The target is a nuclear transport factor 2 family protein from Allomuricauda.

Target sequence: MQKEKNVHKMISKAKSLFMLVLVYFVTMSCNTMKINPSNEAYEVINSYYGSNGQKSFAKKTVDICQYTKGLDNLSAWQEANNDLGNYDRPKVDFQSMFSNEEFISVIREFVNQSTVQQRLDKNKLNGNIKLSQKAKSSISFPYIFTNNGTKYALMYEETYEGPESAAGGITIFRFEDGAWEDIFYLHLWIS

Starting minibinder sequence: MRPILRAVAEDPPNREIFRAIRRWAAQGPERLAAALPDLPPALTPEEIERLAERYYEFSRRRRRR

Predicted complex (target, then binder):
């Protein structure tokens, strides 16, 4: 009886310690999910904008906090892609690329990075890309991730051409044959 | 001016309008010119047409890259 009671106390203490360790790991993951931009993030920007004439962006990245509701809904991304069909490029099968849980994790990390304003480094941008406080476009840093052996990136961009002429959305890129290619653009809002 | 439409929000009226706009934009400028008859009247016809043209042009630029 005394021996069994001591064993139950030890098991209960082990469960409590395991829960504390689990909470600690979850807290550590949240504290370390902020991803500092890399040279590879600038390669995404340079690959996409770097050869297409002059382009200007705001000096600081945009905070996308107000546009994140529902962003981790994989079926909504698929619905949007299906609506556009093969209009002028291949359809993307998001539901075969990600499980729901994988997609939630990717979007969470993208959002964590894209809700912290940071200064873009002009020295890492191709010369046709300018940074200006008067720029009509703003971007987030590309968030780079690997899924099933393939590199992807997510980048938010918004453009304000006037009070009734603005839009914002997210591009997903795939790294293929030494270059970044946009494979889908999800409009988040239009004004 | 605040955003009028949100694509991934859990707001069914805005979602359905956005779906219609995407499908119209995918059919090209002739469809845009011909048709705003079936959208709910949440916006003026001019506002919807302007948003659909913006969606079409922005999507086209992204796809051509």
């Amino acid at each position: 009886m005394q021996k069994e009671k001591n064993v139950h106390k030890m098991i209960s203490k082990a469960k409590s310690l395991f829960m504390l360790v689990l909470v600690y790991f979850v807290t550590m993951s949240c504290n370390t999910m902020k991803i500092n931009p890399s040279n590879e993030a600038y390669e995404v920007i340079n690959s996409y904008y770097g050869s297409n004439g002059q382009k200007s962006f705001a000096k600081k990245t945009v905070d996308i906090c107000q546009y994140t509701k529902g962003l981790d809904n994989l079926s909504a991304w698929q619905e949007a892609n299906n609506d556009l069909g093969n209009y002028d490029r291949p359809k993307v099968d998001f539901q075969s690329m990600f499980s729901n849980e994988e997609f939630i994790s990717v979007i969470r990390e993208f959002v964590n990075q894209s809700t912290v304003q940071q200064r873009l480094d002009k020295n890492k941008l191709n010369g046709n890309i300018k940074l200006s406080q008067k720029a009509k476009s703003s971007i987030s840093f590309p968030y780079i991730f690997t899924n099933n052996g393939t590199k992807y990136a997510l980048m938010y961009e918004e453009t304000y051409e006037g009070p009734e002429s603005a839009a914002g959305g997210i591009t997903i890129f795939r790294f293929e044959d030494g270059a970044w290619e946009d494979i889908f653009y999800l409009h988040l809002w239009i004004s | 001016m605040r955003p009028i439409l949100r694509a991934v929000a859990e707001d069914p009226p805005n979602r359905e309008i956005f779906r219609a706009i995407r499908r119209w934009a995918a059919q090209g400028p002739e469809r845009l010119a011909a048709a705003l008859p079936d959208l709910p009247p949440a916006l003026t016809p001019e506002e919807i047409e302007r948003l659909a043209e913006r969606y079409y042009e922005f999507s086209r630029r992204r796809r051509r890259r």

All structures and outcomes described here are computational predictions, not measurements.

The first candidate carries the binder mutations R15N, Y55S and F58D, and ranks worse than the starting design. Originally, R15 in helix 1 forms a salt bridge with target E79, while Y55 and F58 in helix 3 lie against target H187 and, respectively, I190 and Y185. The candidate cannot be placed reliably on the target. Trading aromatic rings for small polar groups plausibly costs packing, although the lost charge may also contribute.

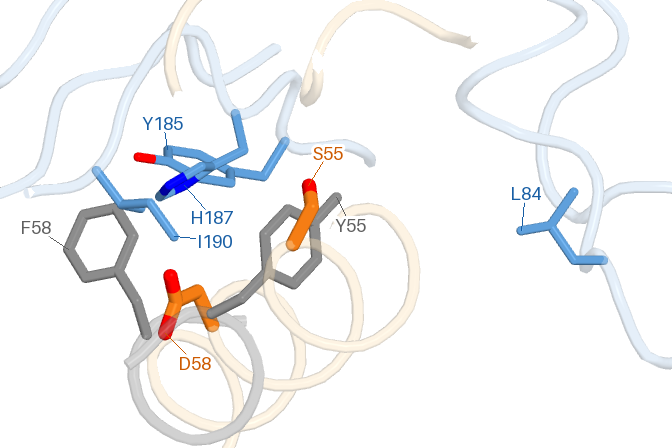
Y55S and F58D near target L84, Y185, H187 and I190, with old side chains gray, new ones orange and target residues blue. Dashes in these pictures mark polar contacts in a single prediction; the description keeps to bonds found in a majority of the models.

With V8A, R22V and R61K, predicted binding is weaker than at the start. V8, in the binder's N-terminal loop, rests against target L71, A76 and L186; R22 in helix 1 contacts target A80 and L84 and pairs with D83; R61 has no consistent partner. The new pose is uncertain, but alanine offers less hydrophobic surface, and valine cannot form a salt bridge.

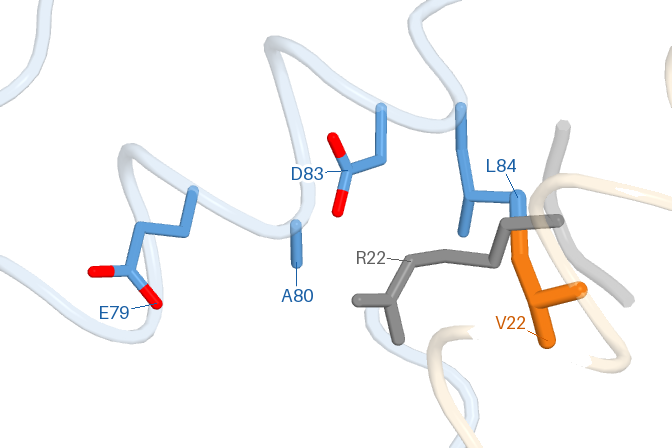
R22V beside target E79, A80, D83 and L84.

Combining Y56T, F58Y and R65S gives a poorer predicted binder than the starting design. The mutations alter helix 3 contacts with target Y87, Y185 and H187, and the tail's contact with target Y48. No dependable pose emerges, so it is unclear whether the shorter side chains or the added hydroxyl at binder position 58 matter more.

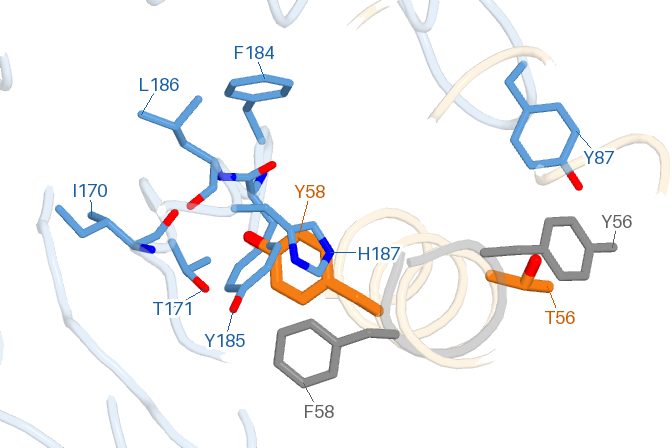
F58Y and Y56T, laid onto the earlier pose, near target Y87, Y185 and H187.

The candidate with R6E, R22A and R63H also ranks worse than the start, and its placement is uncertain. Binder R6 only grazes target Q66 and L188, while R63 in the tail lies against target D88, close to the like charge of R89. Any relief of that repulsion is not enough. Losing R22's salt bridge to target D83 is again a possible cause.

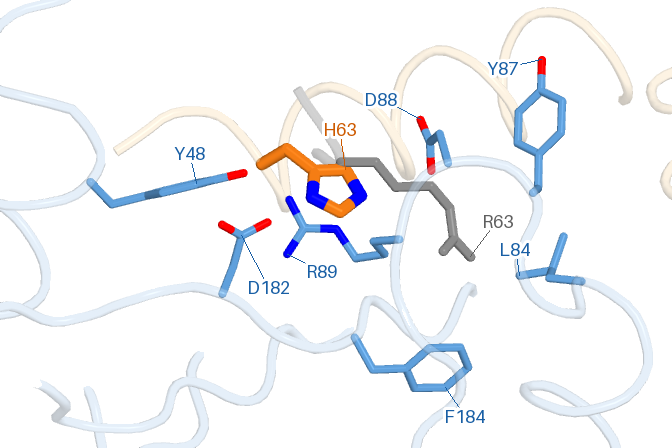
R63H, laid onto the earlier pose, near target Y87, D88 and R89.

R50H, L51S and Y56W, all in helix 3, weaken predicted binding relative to the start. The original residues pair with target E164, cover I190 and contact Y87, respectively. With no reliable pose, one can only infer that mostly neutral histidine and polar serine are poor partners for an acid and a hydrophobic side chain.

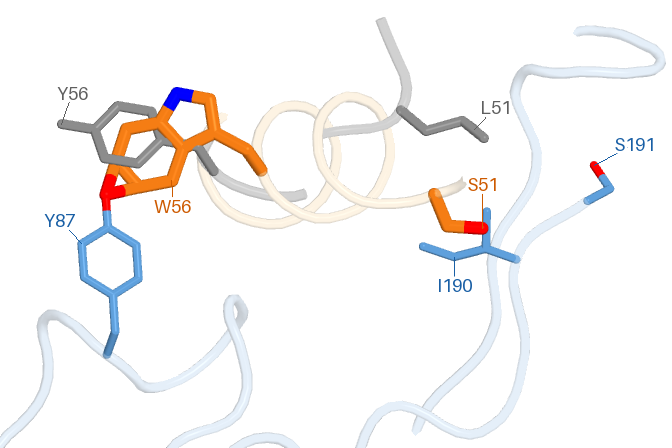
L51S and Y56W beside target Y87, I190 and S191.

E10R, R22T and L51V together yield a poorer predicted binder than the start, again without a trustworthy pose. Binder E10 has no regular partner at this stage, but threonine gives up the charge facing target D83, and valine shortens the reach toward target I190. Valine, alanine and threonine at binder position 22 all accompany losses, suggesting that arginine matters, although none is tested alone.

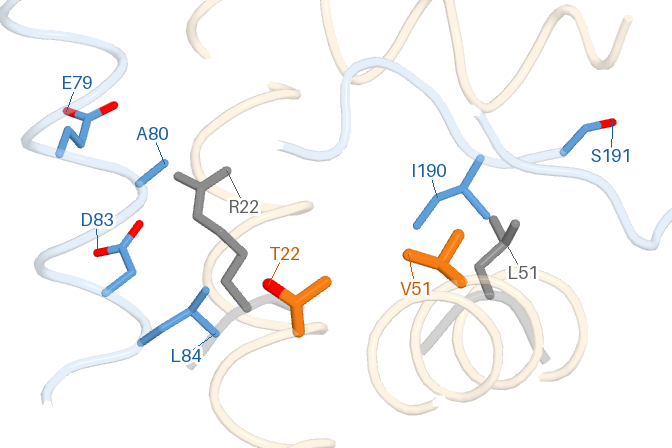
R22T and L51V, laid onto the earlier pose, near target E79, D83 and I190.

The candidate carrying I4P, Q27G and S59E ranks better than the starting design. In helix 3, S59 only brushes target H187, whereas the longer glutamate reaches target Y185. Neighbouring binder F58 shifts from target H187 to S165. Proline lacks an amide hydrogen, and binder position 4 loses its backbone hydrogen bond with target I190 and its contact with S191. Binder position 27 has no steady contact before or after. These mixed changes do not clearly explain the gain. All three mutations carry forward into the best design so far.

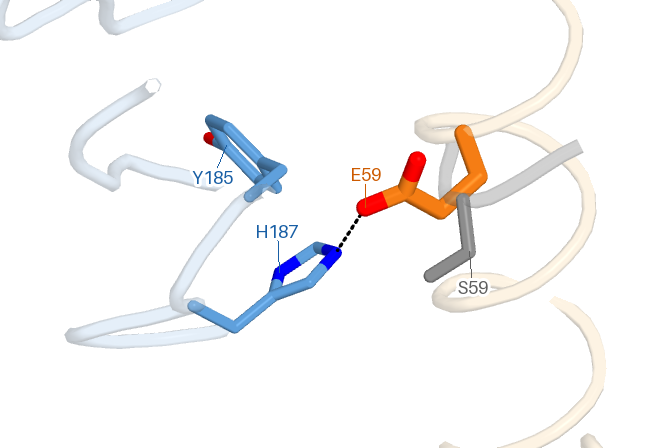
S59E beside target Y185 and H187.

Adding V8L, R54T and E57R makes predicted binding much stronger. Binder V8 now only grazes target L188, while the larger leucine settles against both L71 and L188, a natural hydrophobic match. In helix 3, T54 keeps the arginine's hydrogen bonds to the backbone of target E164 and S191, though not its packing against E164. R57 hydrogen-bonds to target S165, where glutamate had no lasting contact.

Elsewhere, binder L5 gains packing against target I190, and R6 gains hydrogen bonds to target Q66. Binder R15, R22 and Y56 lose their contacts with target E79, L84 and Y87, respectively. A better-seated N-terminal loop may outweigh these losses, but no single mutation can take the credit. This becomes the best design so far, on which the following candidates build.

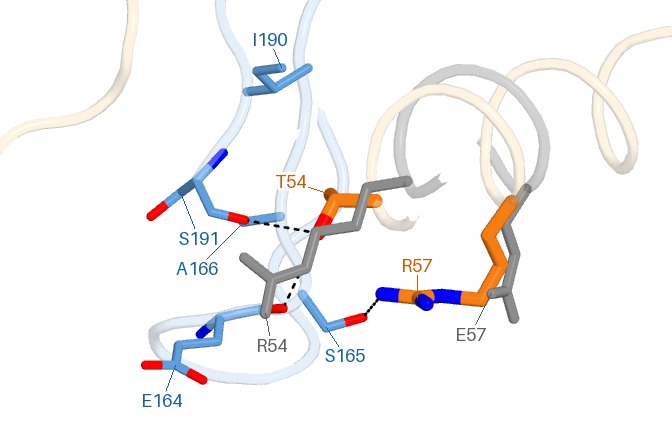
R54T and E57R beside target E164, S165, I190 and S191.

With R6I, E59Y and R62N, the design ranks far worse than the best so far. Isoleucine retains the contact with target Y67 but cannot supply R6's hydrogen bonds to Q66. Tyrosine replaces E59's hydrogen bond to target H187 with one to D88 and with broad packing, including L84, Y87 and Y185. Asparagine exchanges R62's salt bridge to target D182 for hydrogen bonds with Y48 and Y185. The new contacts apparently do not compensate for the polar pairings lost.

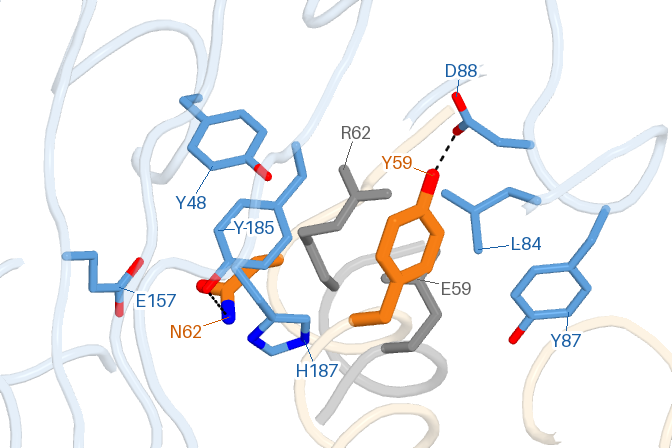
E59Y and R62N among target Y48, L84, Y87, D88, Y185 and H187.

L8A, I21M and A26L produce a much poorer predicted binder than the best design so far. Alanine leaves target L71 and L188 and touches K69 instead. In helix 1, methionine keeps little of I21's packing against target I190, and binder position 26 moves from target L84 to Y87. Binder F18 also loses target L188, and R62 its salt bridge to D182. Thinner hydrophobic coverage is a likely explanation, consistent with the earlier V8A candidate.

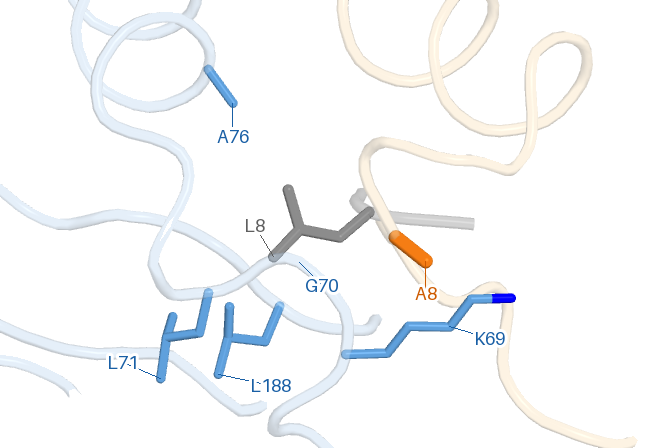
L8A near target K69, L71 and L188.

Predicted binding falls far below the best so far with R6Y, L39P and T54K. Tyrosine lies against target Y67 and W189 but forfeits the hydrogen bonds to Q66. Lysine preserves those to the backbone of target E164 and S191 and adds contact with I190, while binder L5 and I21 lose I190 and F18 loses L188. Binder position 39, in a loop, has no consistent target contact either way. The loss may reflect the missing Q66 bonds, looser hydrophobic packing or an effect of proline on the fold.

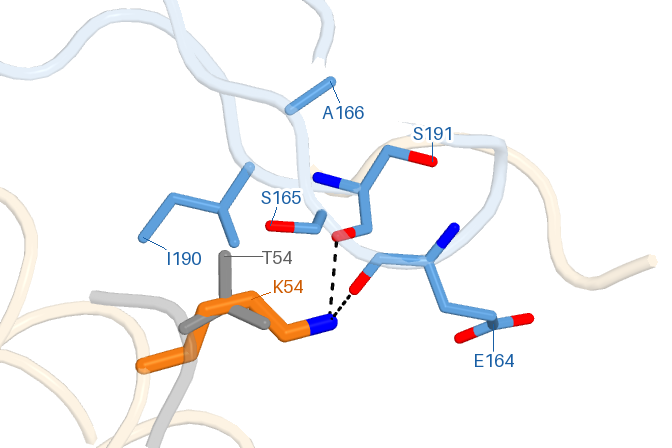
T54K beside target E164, S165, I190 and S191.

The combination L5V, R23N and R57N ranks much worse than the best design so far. Valine maintains the backbone hydrogen bond with target I190 but loses the side-chain packing. The asparagines give up the helix 1 salt bridge to target D83 and the helix 3 hydrogen bond to S165, and binder R19 and R22 lose contacts with target E79. Each replacement is shorter, so insufficient reach plausibly adds to the loss of charge.

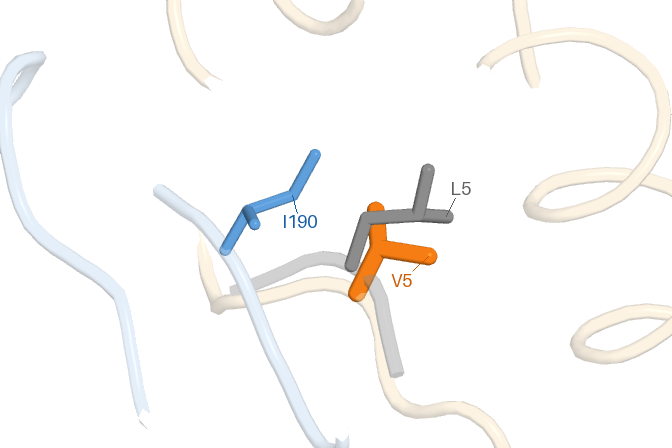
L5V beside target I190.

R50Y, E59P and R62E give far weaker predicted binding than the best design so far. They remove the side chains that form salt bridges with target E164 and D182 and a hydrogen bond with H187. No credible pose is found. Proline may distort helix 3, and glutamate at binder position 62 would be expected to repel target D182.

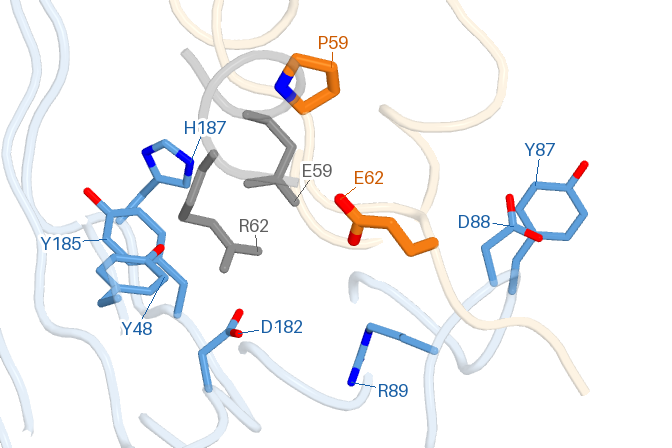
R62E and E59P, laid onto the earlier pose, near target D182, Y185 and H187.

A candidate bearing L5I, E10K and L51Y is a far poorer predicted binder than the best so far. Isoleucine loses both the backbone bond and the packing with target I190, only skimming L188 and W189. Binder E10 pairs with target K69 in the best design so far, whereas the like-charged lysine finds no stable partner. Tyrosine retains L51's contacts with target I190 and S191, which points to the N-terminal loop as the likelier source of the loss.

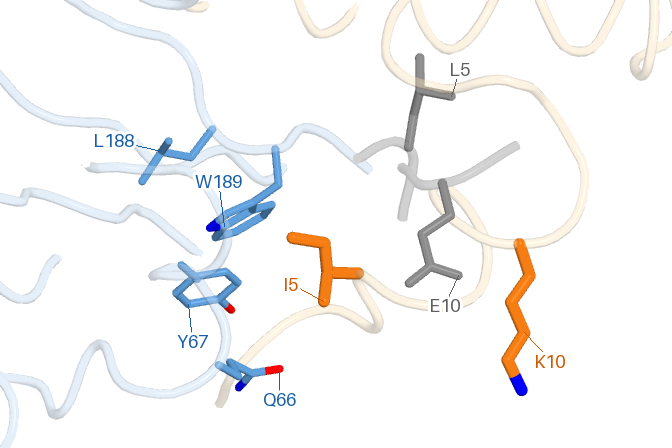
L5I and E10K, with the old binder laid onto the new pose, and target Q66, Y67, L188 and W189.

With R6T, E10Q and R19M, the candidate ranks well below the best design so far. Threonine loses the hydrogen bonds to target Q66, as isoleucine and tyrosine did. Glutamine touches target K69 and G70 but cannot form a salt bridge. In helix 1, methionine gives up R19's bridges to target E79 and D83, and binder R22 and R23 also lose contacts with these acids. Neutral side chains seem poorly suited to these charged surfaces.

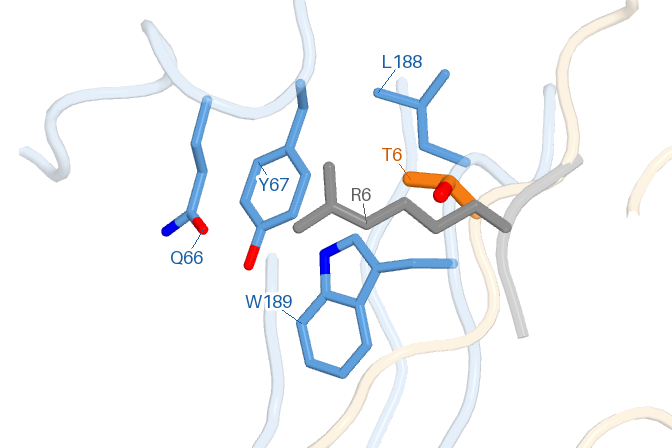
R6T near target Q66, Y67, L188 and W189.

The best design overall carries I4P, V8L, Q27G, R54T, E57R and S59E. It ranks far better than the start, and its interface is predicted with confidence.

Final sequence: MRPPLRALAEDPPNREIFRAIRRWAAGGPERLAAALPDLPPALTPEEIERLAETYYRFERRRRRR

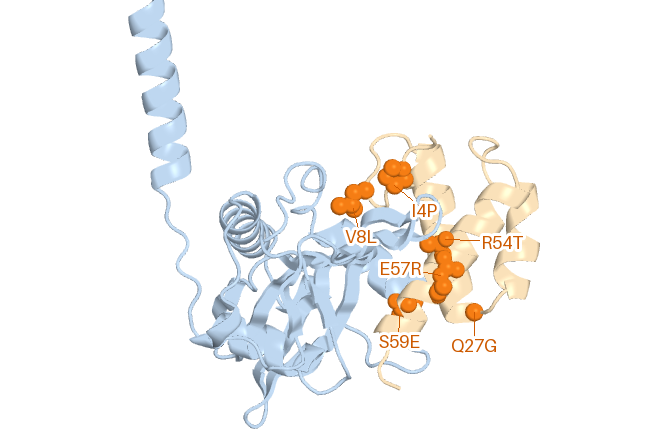
The final complex, with the target pale blue, the binder pale orange and side chains that differ from the start as orange spheres.

The predictions favor a binder whose N-terminal loop runs along the target's C-terminal strand, with L5 and A7 making backbone hydrogen bonds to target I190 and L188. They favor leucine at binder positions 5 and 8, with F18, I21, L51 and Y55 completing the hydrophobic cover over target H187 to I190, and F58 against target T159 and S165 to A167.

Around this core, the preferred side chains are long and charged. Binder R19, R22 and R23 meet the acidic patch at target E79 and D83, while R50 and R62 pair with target E164 and D182, and binder E10 with target K69. Binder R6, T54, R57 and E59 provide hydrogen bonds to target Q66, the backbone of E164 and S191, S165 and H187, respectively. Binder R15's bridge to target E79 appears dispensable, since it is absent from the best design and returns in several much poorer ones.

The predictions disfavor shrinking the hydrophobic core, neutralizing or reversing paired charges, replacing R6, and probably placing proline within helix 3. Because every candidate changes several residues together, these preferences remain inferences about individual positions.